Designing a minibinder against a Shewanella Xre family repressor

A surface that mixes hydrophobic side chains with charged ones poses two problems at once: a binder must shield the nonpolar groups from water while leaving the charges solvated or suitably paired. The site considered here is such a surface, with phenylalanines and aliphatic residues alongside lysines and carboxylates, mostly on helices. It belongs to the toxin-antitoxin system antidote transcriptional repressor of the Xre family from Shewanella. All structures and outcomes below come from a structure prediction model, and real binding may differ.

Target sequence: MVSSNVATDSIETKGRGGRKKISVNRKPLTLKDREDLVFAATLDLFSGKKTQGQVLKWLRVELLSLSQDQYAKMVGVSRKALSDIESDKGKNGVELINRVFSGVGFRIALMPKDCVVLKMAVEAI

Starting binder, 66 residues: SNNEDMKELLELVKKKLKEHPDNPAIVTFLLAALKDLRDNGDEEIKKKAYEFIEPFKKYIKEKRKQ

This is the structural model for those sequences.
Amino acid sequence: MVSSNVATDSIETKGRGGRKKISVNRKPLTLKDREDLVFAATLDLFSGKKTQGQVLKWLRVELLSLSQDQYAKMVGVSRKALSDIESDKGKNGVELINRVFSGVGFRIALMPKDCVVLKMAVEAI
Amino acid sequence: SNNEDMKELLELVKKKLKEHPDNPAIVTFLLAALKDLRDNGDEEIKKKAYEFIEPFKKYIKEKRKQ
């Protein structure tokens, strides 16, 4: 993300008193902020700017602010499986991909393979 | 014949994206169709798909700032 508001960890991270190790001023995201992040990821995925794994990692960090351990626990997979998927490694079945990506708002869907059928669908829009 | 169907689909996708730039569900579907053309088309189709999608992304980003 290019915004200066997300650029640094130095603003509030100073643990002198030890009471508050303040992470980089991460305010709760508004509904619009969340929608914009998921839409940006969608554009990057379908334009080819990001792989599936890169989209997953980006949203885990930017949308959810979760570590790999936290995210893996949330969606019920091992950290190693998550790490492999984020690195575009391994052979992963549809069930595993759907489970992992459900946490960031994606699922696998069928796309017509036949160009004529796809053209018919687009014409109906 | 198959190549002509892909060229027709490409132009139709481009038209529909211009007609429905503010509907995220329609845009998402049409971008998936565009990616399919990019992945499976010949070099001319790949080039045309790429040339359209980058300006479209810029347009959408600017529109969502408002």

The binder has three helices. Helix 1 lies against target C115, L118, K119, V122 and E123. Helix 2 spans two hydrophobic patches on the target, one around V122 and I125 and the other around F39 and F46, while helix 3 reaches target D36, F39 and S47. Changes always refer to the binder, and each variant is made from and compared with the best design so far, called the incumbent.

K35D/R38I is predicted to be tolerated, with no clear gain, so the starting design remains the incumbent. In helix 2, the aspartate rests against target F46 as the lysine did. Binder R38 hydrogen bonds to the backbone of target F46 and S47, whereas isoleucine finds no lasting contact. Those hydrogen bonds appear dispensable in this pairing.

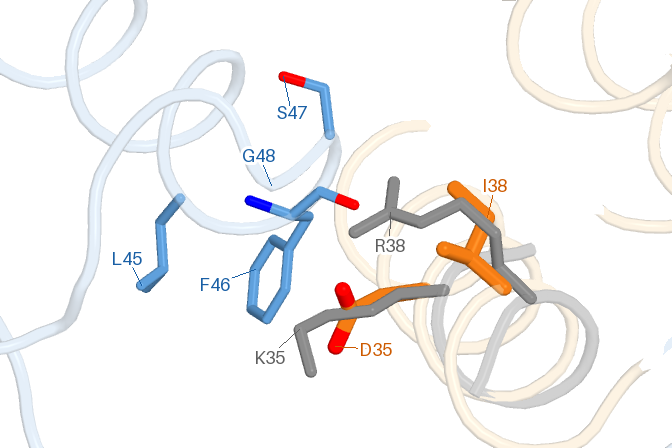
K35D/R38I near target L45, F46, S47 and G48, with old side chains in gray, new ones in orange and target residues in blue. The close-ups each come from a single predicted structure, whose polar contacts are dashed; the text counts only contacts that most of the models share.

L12Y/K35M comes out far behind in the prediction and is dropped. In the incumbent, L12 of helix 1 touches target V122 and E123, and binder K35 touches target F46. The variant cannot be placed reliably on the target, so its contacts are unknown. A rigid phenol ring may fit poorly in the leucine's place, though the methionine could also contribute.

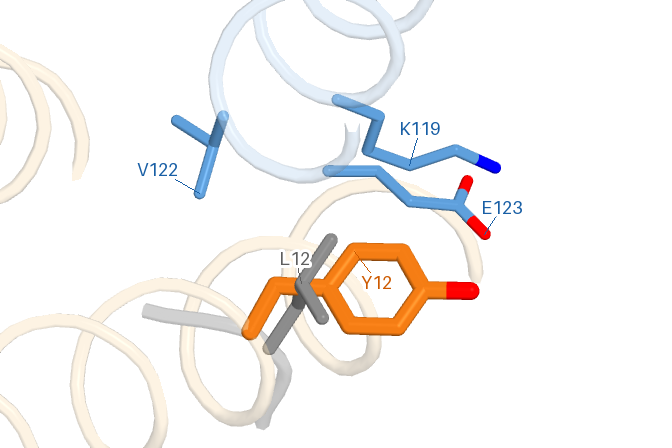
L12Y beside target K119, V122 and E123.

L12I/I53R is predicted to be damaging and is not kept. Again, no dependable binding arrangement emerges. Isoleucine preserves the hydrophobicity facing target V122 but branches closer to the backbone, while arginine puts a charge where I53 of helix 3 meets target S47. Either shape or charge could be responsible.

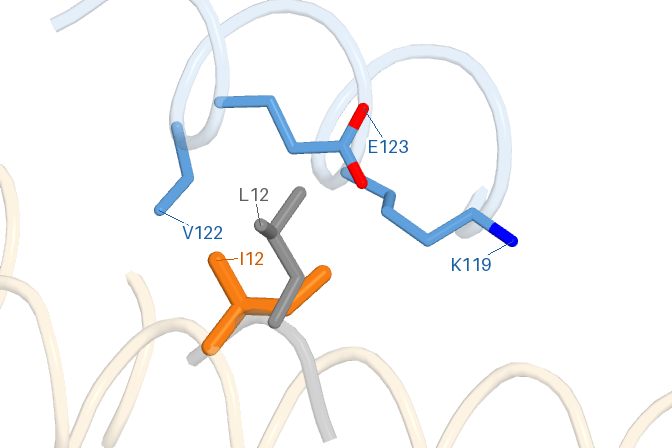
L12I beside target K119, V122 and E123.

With L12W/L31V, the design falls far behind in the prediction, and the incumbent stays. Tryptophan adds considerable bulk opposite target V122 and E123, and valine shortens a helix 2 side chain that only grazes target L43 and F46. Crowding at binder position 12 is plausible, but the modelled complex is too uncertain to show it.

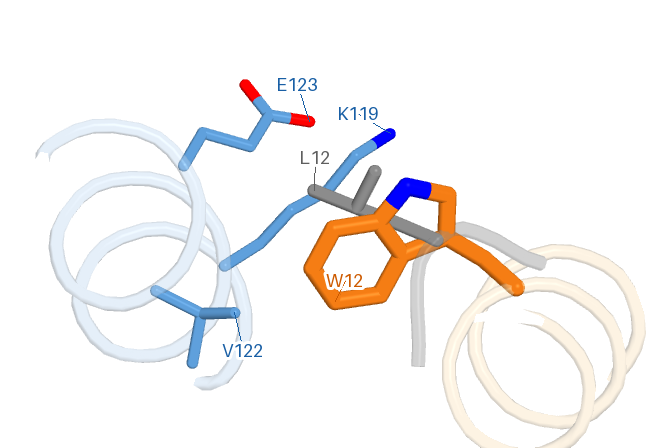
L12W beside target K119, V122 and E123.

L12A/K16A is predicted to be severely damaging and is discarded. Both original helix 1 side chains cover target V122 and E123, and the lysine also reaches target I125. The variant has no reliable placement, perhaps because two methyl groups cannot supply the surface offered by leucine and the long hydrocarbon stem of lysine.

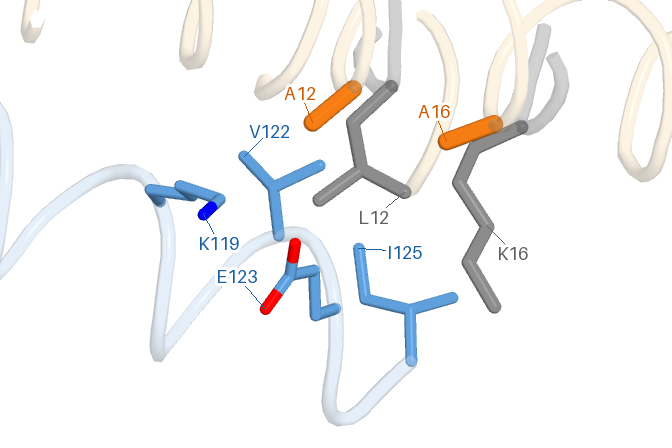
L12A/K16A with target K119, V122, E123 and I125.

T28I/K61E comes out ahead in the prediction and becomes the incumbent. In helix 2, T28 touches target T42, while isoleucine reaches target F39 as well. It retains threonine's branching but has hydrocarbon in place of the hydroxyl, which suits an aromatic neighbor. In helix 3, the glutamate makes no steady contact, but it removes a positive charge from beside target K49. Better packing, less repulsion or both may explain the gain.

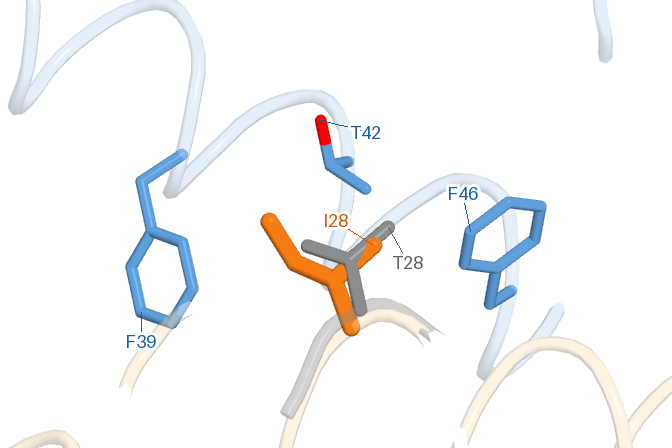
T28I among target F39, T42 and F46.

I53L/K57I is predicted to be advantageous, and both changes are carried forward. These helix 3 positions touch target S47 before and after. Removing the lysine sacrifices a salt bridge to target D44 but takes another positive charge away from target K49, which now pairs with binder E61. Elsewhere, binder R64 no longer sits near the like charge of target K32, and binder F29 loses contact with target A121. The charge balance may be better overall, and leucine's preference for helices may also help.

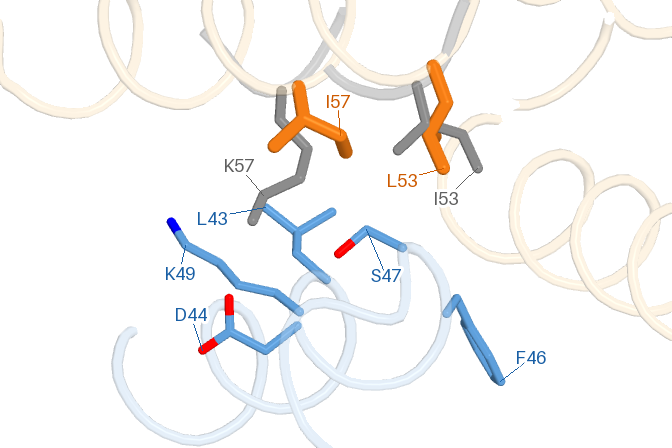
I53L/K57I facing target L43, D44, F46, S47 and K49.

The prediction puts P24E/K35E behind, and it is set aside. Both helix 2 positions keep their partners, target F39 and F46 respectively, but binder E24 now lies close to the negative charge of target D36. Since an acid at binder position 35 is tolerated in K35D/R38I, this repulsion is the likelier cause, although neither change is tested alone.

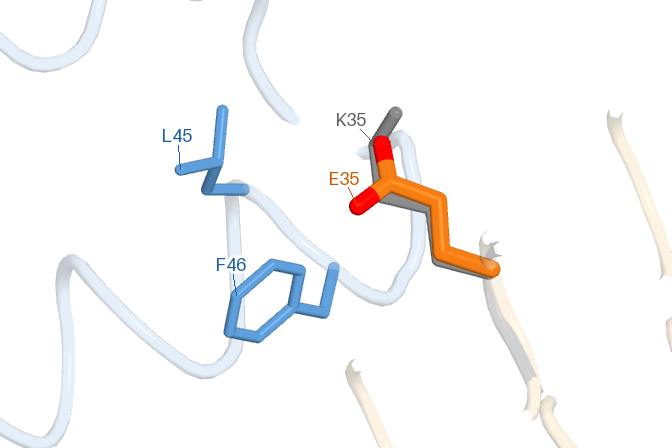
K35E next to target L45 and F46.

I26N/L30I comes out far behind in the prediction and is rejected. In the incumbent's helix 2, I26 and L30 both touch target I125, and the leucine also meets target V122. The variant yields no trustworthy complex. A polar amide is probably a poor partner for this aliphatic patch, and the altered branching at binder position 30 may disturb it further.

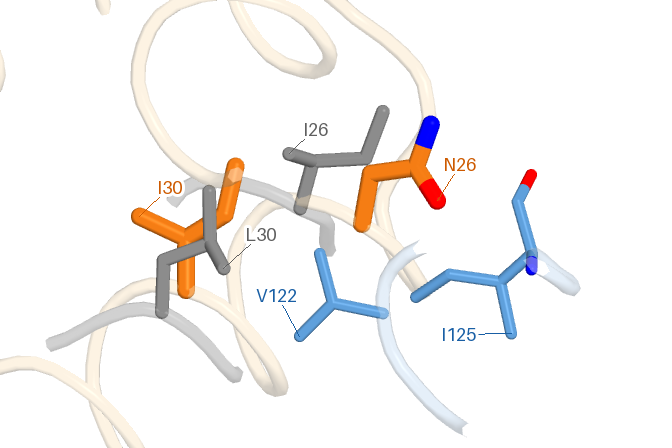
I26N/L30I against target V122 and I125.

D5E/L30E is predicted to be highly damaging, leaving the incumbent in place. The helix 1 change preserves the charge with which binder D5 pairs with target K119. The helix 2 change replaces a leucine lying on target V122 and I125 with a carboxylate, which is costly to remove from water. That cost is the more plausible explanation, though the variant's own contacts cannot be established.

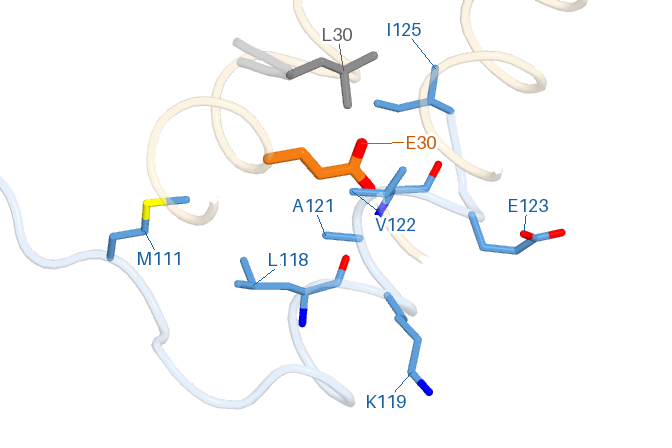
L30E, overlaid on the earlier design's pose, near target L118, A121, V122 and I125.

A32L/A33V moves ahead in the prediction and takes over as the incumbent. In helix 2, A32 touches only target F46, whereas leucine bridges target F46 and M111. The neighboring alanine brushes target M111, and valine adds a similarly faint contact with target V122. Binder F29 also regains target A121. The larger nonpolar groups seem to fill spare room between the two patches, although their contributions cannot be separated.

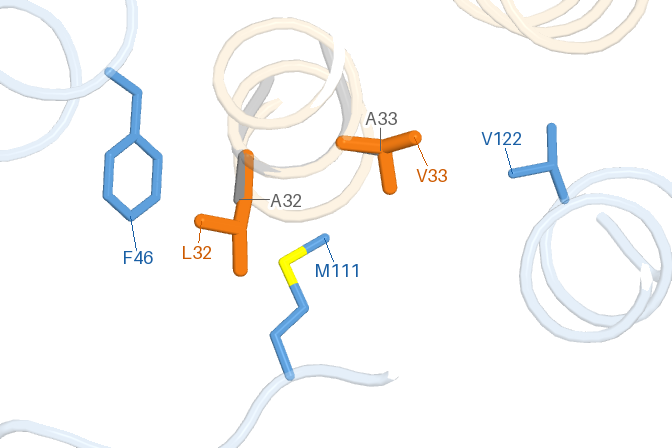
A32L/A33V with target F46, M111 and V122.

For V33Y/R38A, the predicted effect is severely damaging, and neither change is kept. Tyrosine places a large ring where valine lightly touches target M111 and V122, and alanine cannot make the arginine's hydrogen bond to the backbone of target F46. No reliable arrangement is found. Because losing the arginine is tolerated in K35D/R38I, suspicion falls mainly on the tyrosine's bulk.

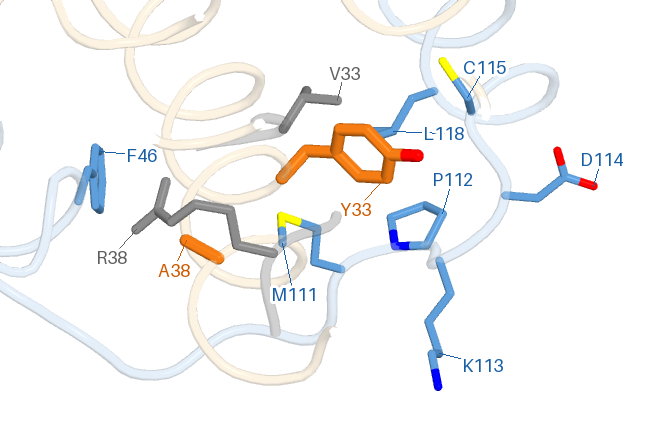
V33Y/R38A near target F46, M111 through C115, and L118.

H20Y/I60V comes out level in the prediction and is not adopted. Tyrosine, in the loop after helix 1, lies on target I125 just as histidine does. In helix 3, valine skims target L43 much like isoleucine. Each replacement appears to do the same job as the original.

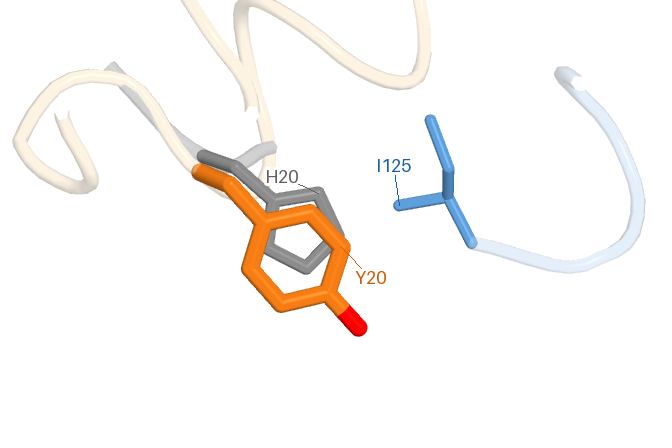
H20Y next to target I125.

D36Y/L53K falls far behind in the prediction and is dropped. Binder D36, in helix 2, touches target M111. Tyrosine extends this contact to target K113 and L118 and hydrogen bonds to the K113 backbone, while helix 1 also gains contacts. The new lysine still meets target S47, so the contacts do not explain the loss. Both variants with a positive charge at binder position 53 fare poorly, however, suggesting that it prefers a nonpolar residue.

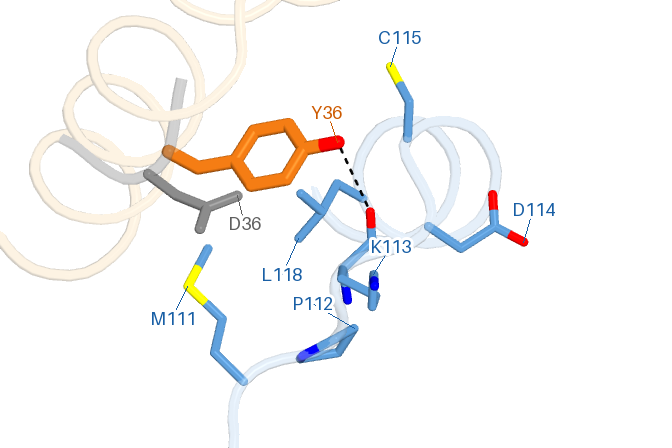
Binder change D36Y alongside target M111 through C115 and L118.

I26F/F29V is predicted to be strongly damaging, so the incumbent stands. Both helix 2 positions still touch target I125, but valine lacks the phenylalanine's contact with target A121. Binder K16 loses a hydrogen bond to the target I125 backbone, binder H20 leaves that same residue, and binder I28 parts from target F46. Despite new contacts with target C115, K119 and F39, relocating the ring seems to upset the fit around target I125.

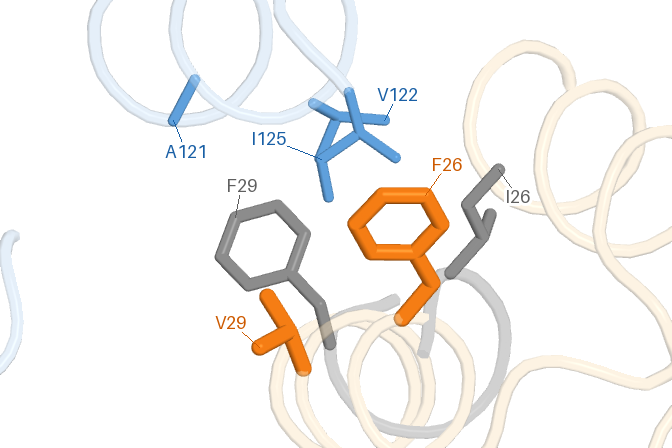
I26F/F29V against target A121, V122 and I125.

D5E/Y50M is predicted to be tolerated but does not displace the incumbent. Glutamate keeps the aspartate's contact with target C115 and its salt bridge to target K119. In helix 3, methionine is as peripheral to target S47 as tyrosine is. This result supports L30E as the main liability in D5E/L30E.

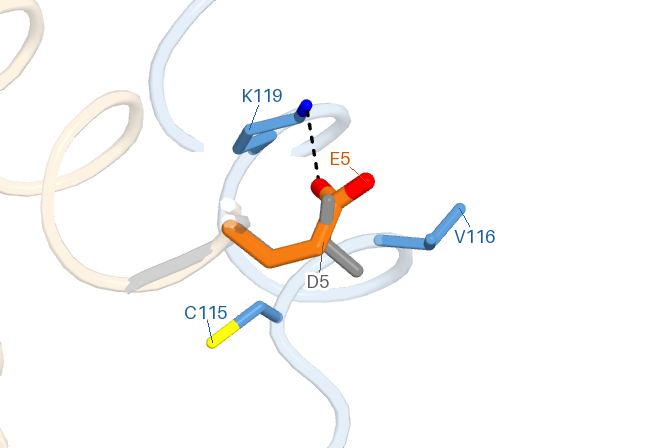
D5E near target C115, V116 and K119.

E8G/L12F comes out far behind in the prediction and is discarded. Glycine removes a salt bridge to target K119 and tends to loosen helices, and binder D5 loses its bridge to the same lysine. Phenylalanine touches target K119 and E123 but misses target V122, which leucine covers. Lost charge pairing and displaced packing may both matter.

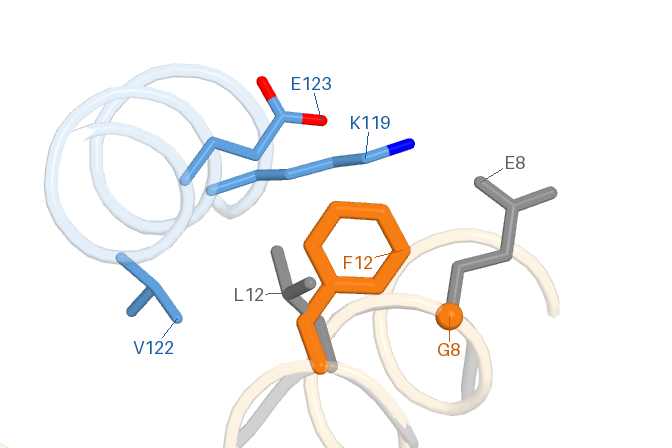
E8G/L12F beside target K119, V122 and E123.

The best design overall carries T28I/A32L/A33V/I53L/K57I/K61E. It comes out far ahead of the starting binder in the prediction, and its interface is modelled with confidence.

Final sequence: SNNEDMKELLELVKKKLKEHPDNPAIVIFLLLVLKDLRDNGDEEIKKKAYEFLEPFIKYIEEKRKQ

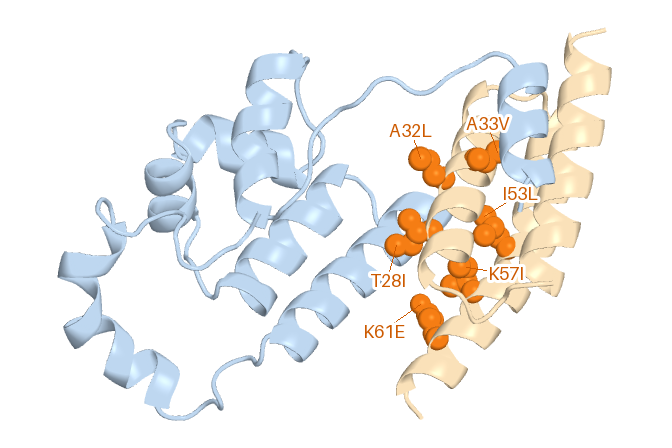
The whole final complex, with the target in pale blue, the binder in pale orange and side chains that differ from the start as orange spheres.

Although paired changes leave individual roles uncertain, the predictions favor closely fitted nonpolar side chains over both patches. Binder L12, I26, F29 and L30, helped by K16, cover the target from A121 to I125. Binder positions 28 and 32 suit aliphatic residues large enough to reach target F39, F46 and M111, with a modest side chain at 33, while binder positions 53 and 57 suit aliphatic residues over target S47. Around this core, the favored binder has acids at 5 and 8 facing target K119, an acid at 61 facing target K49, and R64 paired with target D36.

The predictions argue against replacing binder L12, since every variant that does so falls behind. They also disfavor polar groups at binder positions 26 and 30, moving the ring from 29 to 26, a large ring at 33, a positive charge at 53, and like charges near target D36 or K49. Additional contacts appear useful only when shape and charge remain matched across the rest of the interface.